# Single-residue replacements in a nanobody designed against peptide deformylase

The target was bacterial peptide deformylase.

Target sequence: MYLIHRPSERYPQAPEMDPTLMINPSFEPLSETQEKDWEGCLSIPGIRAKVPRYTQIKVSYTDTLGKLVEQTLDGFVARVFQHEYDHLDGLVYLDRVENNRDIISEQEFAKE

Starting nanobody (VHH), numbered sequentially rather than by an antibody scheme: EVQLVESGGGLVQAGGSLRLSCVASGITLGYGYQAWYRQPPGNERDWVATIYNVYPGYADSVKGRFTVSRDNAKNTLYLQMNSLEPEDTATYYCWDLRNGIWGQGTLVTVSS

Structure prediction before any mutation:
């Protein structure tokens, strides 16, 4: 079972997102296009990093009524899904950092 | 056997200094994410300091007084604690993100 919701504590500028319970979620990218943007995690304090994510994905899951749902996600919502989906595989966003220059301290990030 | 072992704790007067060590065995700390946490008596475990790659981060309460570092040749994480205050009294734990392991802790008591 997987809950996706707006991560307002880490992303105060984030768009609104409805909480969604997903059973057996999966996704596939709808293109090879990826963008880097800043991510952070409350369980990994002190650091932020730019992480590449697919910009557009198709998500499949079973809802709490037992119905199969397919949905296209893009932009920030797609990023949040991929971030949280990695946790199901025991991965965190730092596992996807490509370059040392993509790392910043939380204190330096807060100045930007 | 995979473990983290803290040492260097003890009783110290306010204003004093201590250096904590966390020796890893069975894993390599490398340039990964490690952190120091502390648990004051009767309270929850609080984040203190982090090192990822070469980038440190600090909780506001210890910034300017504590320094985290890592010596990869000795596979050891350090916490240099200066200008200690009674509020720094706690059991200090090291944590390695990649392997999800904690040390057993080392007690620091700061007397006034």
């Amino acid at each position: 079972m997987y809950l996706i919701h707006r991560p307002s504590e880490r992303y105060p500028q984030a768009p609104e997102m409805d909480p969604t319970l997903m059973i057996n979620p999966s996704f596939e990218p709808l293109s090879e296009t990826q963008e880097k943007d800043w991510e952070g995690c409350l369980s990994i304090p002190g650091i932020r990093a730019k992480v590449p994510r697919y910009t557009q994905i198709k998500v499949s899951y079973t809802d709490t009524l037992g119905k199969l749902v397919e949905q296209t996600l893009d932009g920030f919502v797609a990023r949040v899904f991929q971030h949280e989906y990695d946790h199901l595989d025991g991965l965190v966003y730092l596992d996807r950092v490509e370059n040392n220059r993509d790392i910043i301290s939380e204190q330096e990030f807060a100045k930007e | 056997e995979v473990q983290l072992v803290e040492s260097g704790g003890g009783l110290v007067q306010a204003g004093g200094s201590l250096r904590l060590s966390c020796v890893a065995s069975g894993i390599t700390l490398g340039y990964g994410y490690q952190a120091w946490y502390r648990q004051p008596p009767g309270n929850e475990r609080d984040w203190v300091a982090t090192i990822y790659n070469v980038y440190p981060g600090y909780a506001d309460s210890v910034k300017g007084r504590f320094t985290v570092s890592r010596d990869n040749a000795k596979n050891t994480l350090y916490l240099q604690m200066n200008s200690l205050e009674p509020e720094d009294t706690a059991t200090y734990y090291c944590w390695d993100l990649r392997n999800g392991i904690w040390g057993q802790g080392t007690l620091v008591t700061v007397s006034s």

All structures and changes in binding described here were computed, and none was measured.

## Y52F

The first mutant replaced Tyr52, in CDR2 of the nanobody, with phenylalanine. The tyrosine had rested against Ile47, Leu94 and Ile103 of the target. Relative to the starting design, predicted binding improved, and Y52F became the running best.

Phe52 kept the same partners. Elsewhere, nanobody Asn53 came into contact with target Ile103, and nanobody Arg98 formed a salt bridge with target Asp95. Removing the hydroxyl probably suited this hydrophobic patch, which offered it no evident hydrogen bond, although the added contacts may also have contributed.

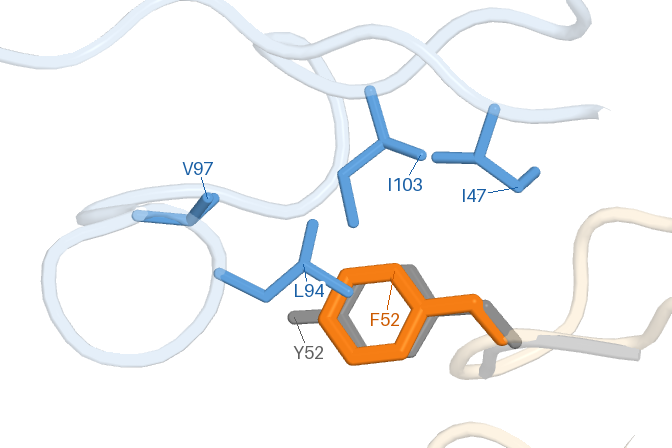
Y52F, with the old side chain in gray, the new one in orange, and target residues Ile47, Leu94, Val97 and Ile103 in blue. Only one of the repeated predictions is pictured each time, with dashes for its possible hydrogen bonds; the text goes by what most predictions agree on, which may be fewer bonds.

## F52A

Phe52, whose ring lay against target Ile47, Leu94 and Ile103, was replaced with alanine. In summary, F52A was a large predicted setback, and the running best was retained.

The mutant could not be placed reliably on the target, so no new contacts could be assigned. A methyl group presumably left most of the hydrophobic patch uncovered.

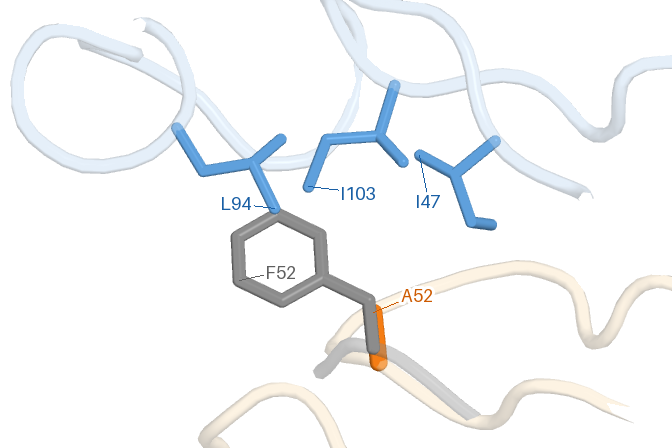
F52A laid onto the earlier design's pose, with target Ile47, Leu94 and Ile103.

## F52L

Leucine was next substituted for Phe52 at the same patch of target Ile47, Leu94 and Ile103. F52L was expected to weaken binding greatly and was not kept.

Again, no dependable binding arrangement emerged. Leucine is hydrophobic but smaller than phenylalanine and branched, which suggested that the site needed the size or flat shape of a ring as well as nonpolar character.

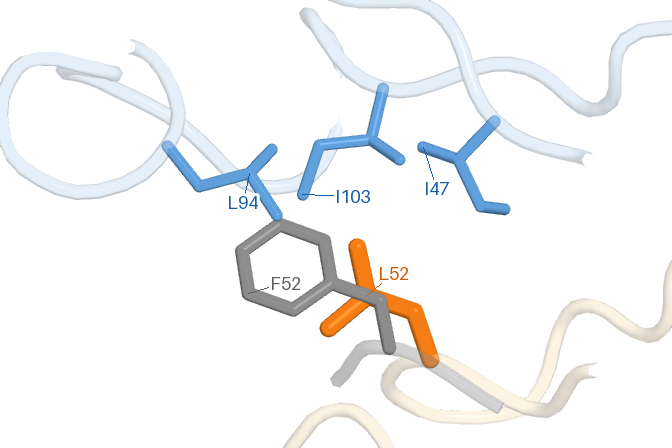
F52L beside target Ile47, Leu94 and Ile103.

## G100D

Gly100, in CDR3 of the nanobody, had no persistent contact with the target and was replaced with aspartate. The G100D variant was predicted to bind more avidly than the running best and took its place.

Asp100 made no lasting contact either, so the contacts did not explain the gain. An indirect effect was possible, since aspartate restricts the backbone more than glycine and adds a negative charge.

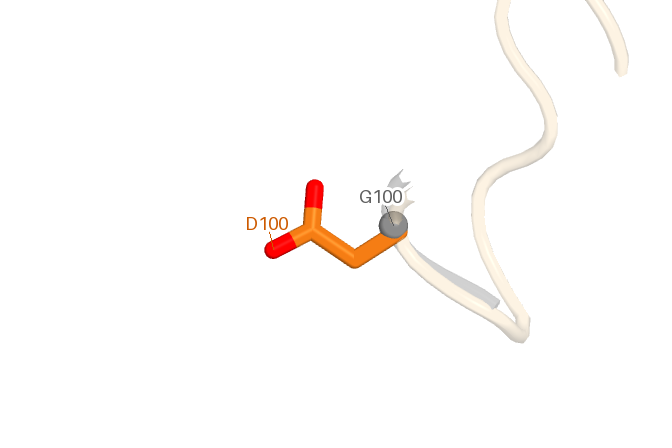
G100D, with no target residue close enough to be drawn.

## N53Y

Asn53, in CDR2, formed a hydrogen bond with target Asn100 and touched target Ile103. It was replaced with tyrosine in the Y52F/G100D design. Relative to the running best, modelled binding persisted essentially unchanged, and Asn53 was retained.

Tyr53 lay against both target residues but lacked the hydrogen bond. Its broader surface may have compensated for the lost polar interaction.

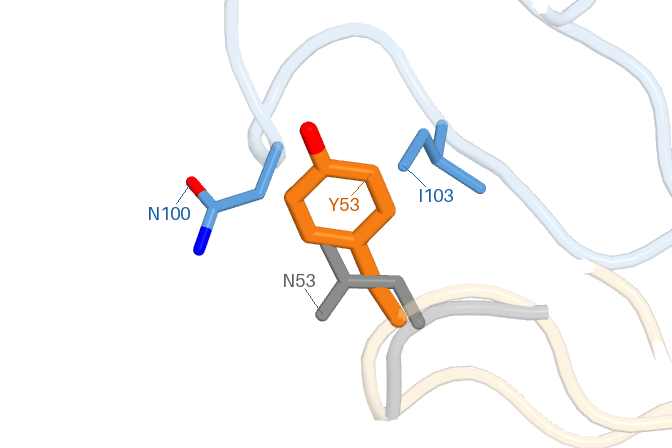
N53Y beside target Asn100 and Ile103.

## G57E

Gly57, in CDR2, only grazed target Gly46 and was replaced with glutamate. The predicted result for G57E was a severe setback, and the glycine stayed.

No credible pose was obtained for the mutant. A long, charged side chain may have lacked room so near the target, or the nanobody may have needed a backbone conformation that favors glycine. This one replacement could not distinguish the two.

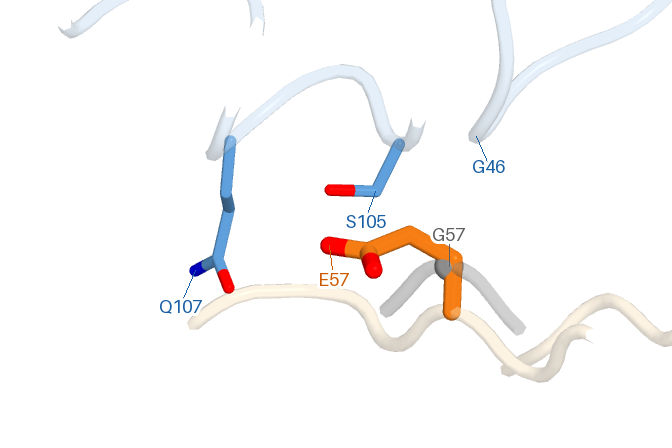
G57E with target Gly46, Ser105 and Gln107.

## Y55V

Tyr55, in CDR2, formed a hydrogen bond with the backbone of target Asn100 and leaned on target Ile103. It was replaced with valine. Y55V was expected to improve binding and was carried forward, making Y52F/Y55V/G100D the running best.

Val55 gave up the hydrogen bond but kept Ile103 and added Ile47, Ile104 and Ser105, all in strands of the target. Nanobody Tyr33 lost its packing against target Pro45. The compact, branched side chain probably fitted more closely against the strands, outweighing these losses.

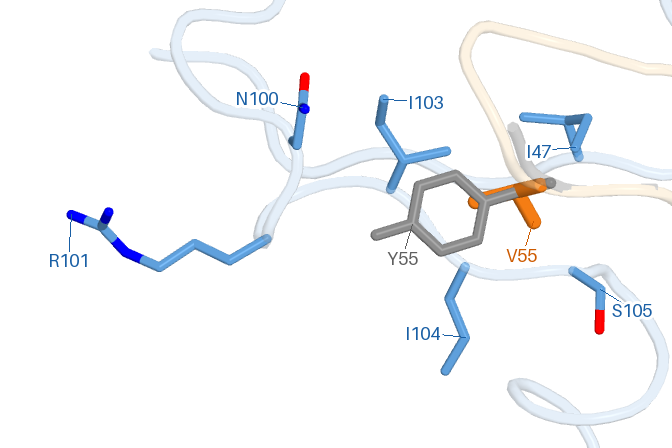
Y55V with target Ile47, Asn100, Arg101, Ile103, Ile104 and Ser105.

## P56V

Pro56, the next residue in CDR2, had only marginal contact with target Ser105 and was replaced with valine. The P56V variant was predicted to bind about as well as the running best and was not adopted.

Val56 was equally peripheral to Ser105. The position apparently contributed little surface, and the rigidity of proline did not seem necessary.

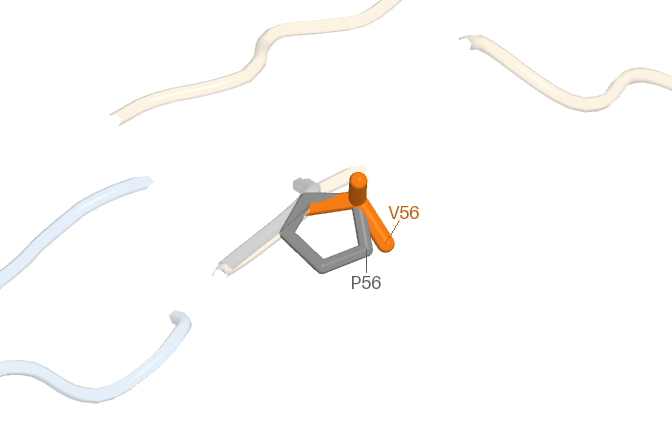
P56V, with no target residue near enough to be shown.

## N53Y with Val55 present

Tyrosine was again substituted for Asn53, now in the design carrying Val55. The asparagine still hydrogen-bonded to target Asn100 and contacted Ile103. Relative to the running best, predicted binding remained about level, and the replacement was set aside.

Tyr53 once more exchanged the hydrogen bond for packing against Asn100 and Ile103. The salt bridge between nanobody Arg98 and target Asp95, absent from the running best by this stage, reappeared. Its return without a clear benefit suggested that it was not a dependable source of predicted affinity.

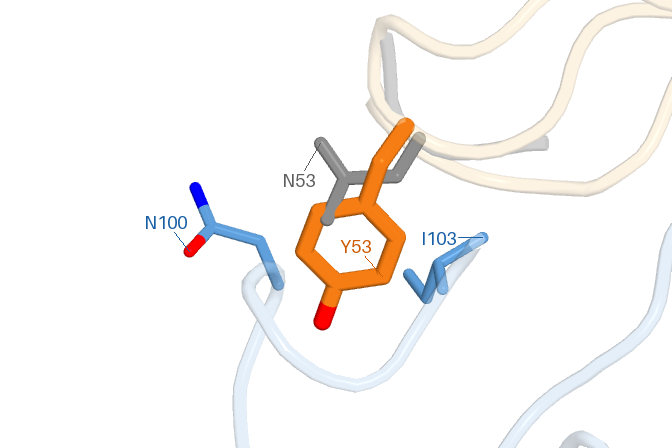
N53Y in the Val55 design, with target Asn100 and Ile103.

## F52G

Phe52, still seated on target Ile47, Leu94 and Ile103, was replaced with glycine. In summary, F52G was a major computed setback and was discarded.

The position of this mutant on the target remained unresolved. As with alanine, the likely cause was loss of the ring covering the patch, perhaps compounded here by greater loop flexibility.

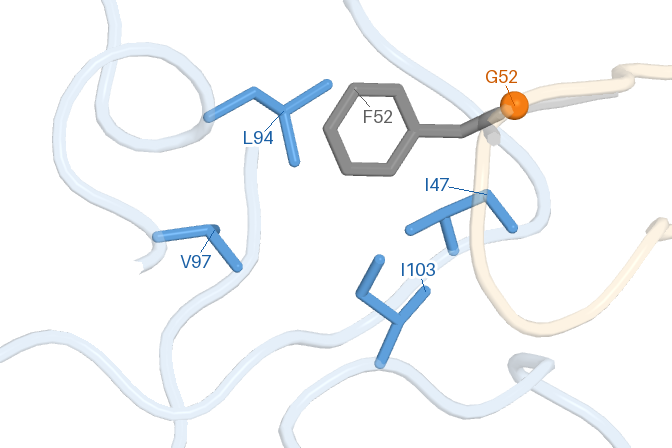
F52G laid onto the earlier design's pose, with target Ile47, Leu94, Val97 and Ile103.

## P56D

Aspartate replaced Pro56, which scarcely reached target Ser105. P56D was expected to leave binding much as it was, and the running best did not change.

Asp56 also merely brushed Ser105, while nanobody Tyr33 regained its packing against target Pro45. Tolerance of both valine and aspartate was consistent with an exposed position at the rim of the interface.

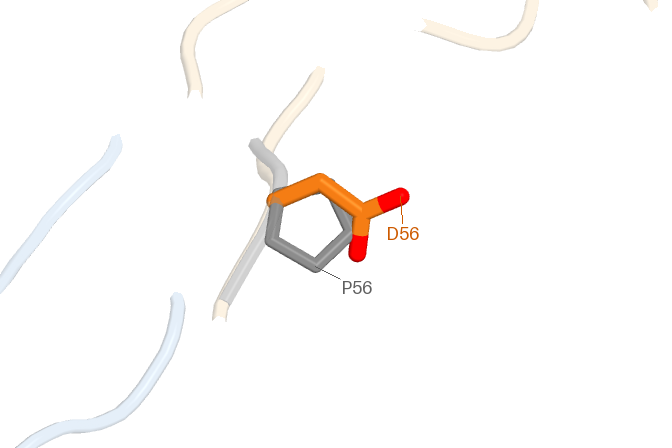
P56D, with no target residue within drawing range.

## F52L with Val55 and Asp100 present

Leucine was substituted for Phe52 again, this time in the Y52F/Y55V/G100D design, where the ring contacted target Ile47, Leu94 and Ile103. This variant was predicted to bind far less avidly than the running best and was not kept.

A pose was obtained on this occasion. Leu52 reached the same target residues, but nanobody Asn53 lost contact with Ile103. Touching the same partners was evidently insufficient, and leucine probably filled the space between them less completely than the ring.

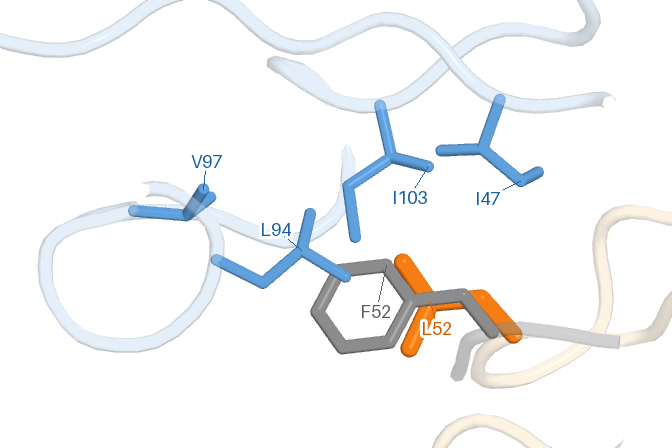
F52L in the Val55/Asp100 design, with target Ile47, Leu94, Val97 and Ile103.

## F52M

Methionine was then substituted for Phe52 against target Ile47, Leu94 and Ile103. Relative to the running best, modelled binding deteriorated, though less sharply than with leucine, and Phe52 was retained.

Met52 preserved these contacts, while nanobody Asn53 again lost Ile103. The longer, flexible side chain may have adapted to the patch better than leucine without matching the broad, rigid face of phenylalanine.

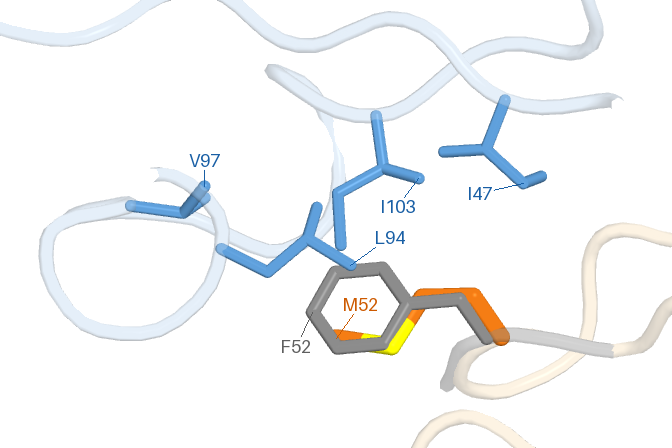
F52M with target Ile47, Leu94, Val97 and Ile103.

## T50L

Thr50, in CDR2, hydrogen-bonded to the backbone of target Pro45 and, in the running best, also touched target Ile47. It was replaced with leucine. T50L amounted to a predicted setback and was not carried forward.

Leu50 contacted target Gly46 and Ile47, but its side chain could not form the hydrogen bond. Nanobody Val55 also lost target Ile104 and Ser105. The bulkier residue probably both removed a polar anchor and shifted CDR2 away from that strand.

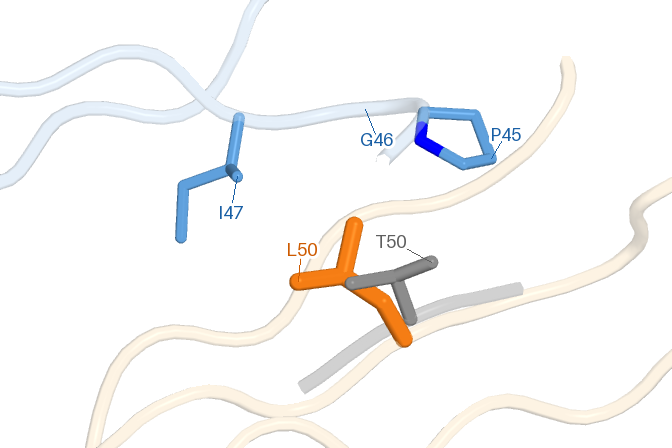
T50L beside target Pro45, Gly46 and Ile47.

## L97T

Leu97, in CDR3 of the nanobody, rested against Ile44 in a target loop and was replaced with threonine. L97T was expected to weaken binding markedly, and the leucine was kept.

The complex could not be modelled with confidence. The shorter, more polar threonine probably covered Ile44 poorly, although an effect on the conformation of CDR3 could not be excluded.

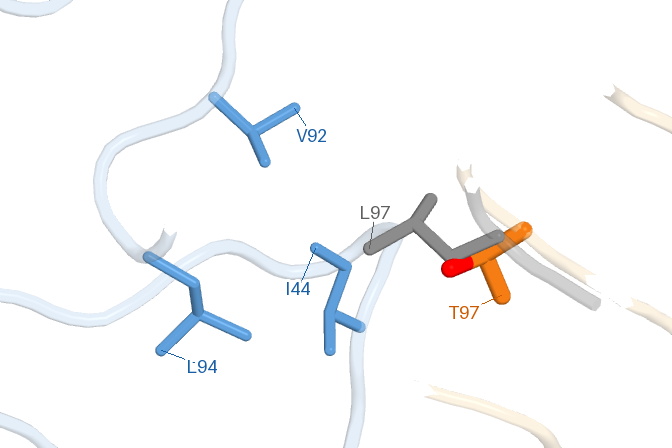
L97T with target Ile44, Val92 and Leu94.

## Y58L

Tyr58, in CDR2, formed a hydrogen bond through its own backbone to target Gln107 and was replaced with leucine. The Y58L variant was predicted to bind about as well as the running best and was not adopted.

Leu58 had no consistent contact with the target. Neither the ring nor the backbone hydrogen bond therefore appeared to contribute much.

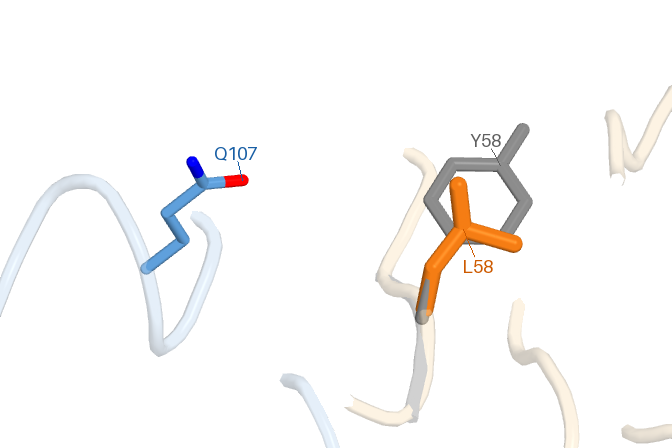
Y58L beside target Gln107.

## Y52F/Y55V/G100D and what the target favored

The best design overall carried Y52F/Y55V/G100D. It was predicted to bind far better than the starting nanobody, and its interface was modelled with moderate confidence.

Final sequence: EVQLVESGGGLVQAGGSLRLSCVASGITLGYGYQAWYRQPPGNERDWVATIFNVVPGYADSVKGRFTVSRDNAKNTLYLQMNSLEPEDTATYYCWDLRNDIWGQGTLVTVSS

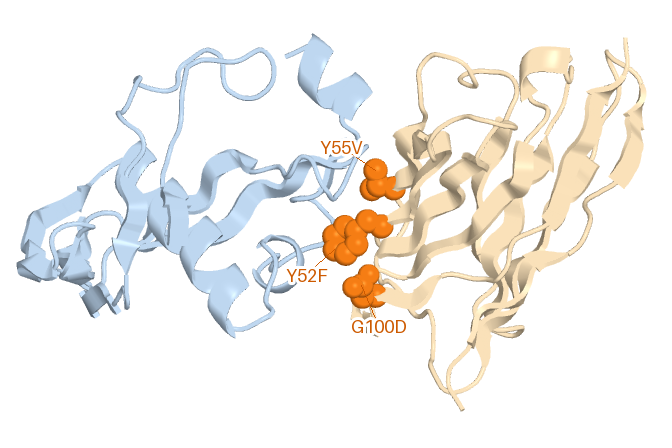
The final complex, with the target in pale blue, the nanobody in pale orange, and side chains differing from the start as orange spheres.

The predictions favored close hydrophobic coverage of target Ile47, Leu94 and Ile103. Phenylalanine at nanobody position 52 served this patch best, ahead of tyrosine, while methionine fell short and leucine, alanine and glycine fell far short. At position 55, a compact valine against target Ile47 and Ile103 to Ser105 was preferred to tyrosine, even at the cost of a hydrogen bond.

At the target loop from Ile44 to Gly46, the predictions favored a hydrophobic leucine at nanobody position 97 and a small hydrogen-bond donor, threonine, at position 50. Nanobody Tyr33 also hydrogen-bonded to the Pro45 backbone and contacted Ile44, Ile47 and Leu94, while framework Trp47 covered Pro45 and Gly46 and framework Lys63 touched Gln107. These residues were never replaced, so their importance was untested.

Aspartate was favored over glycine at nanobody position 100 for reasons the contacts did not reveal, and positions 53, 56 and 58 tolerated the replacements tried. The changes that the predictions argued against were removing the ring at position 52, exchanging the hydroxyl at 50 for hydrophobic bulk, introducing glutamate in place of Gly57, and placing a shorter, polar side chain at 97.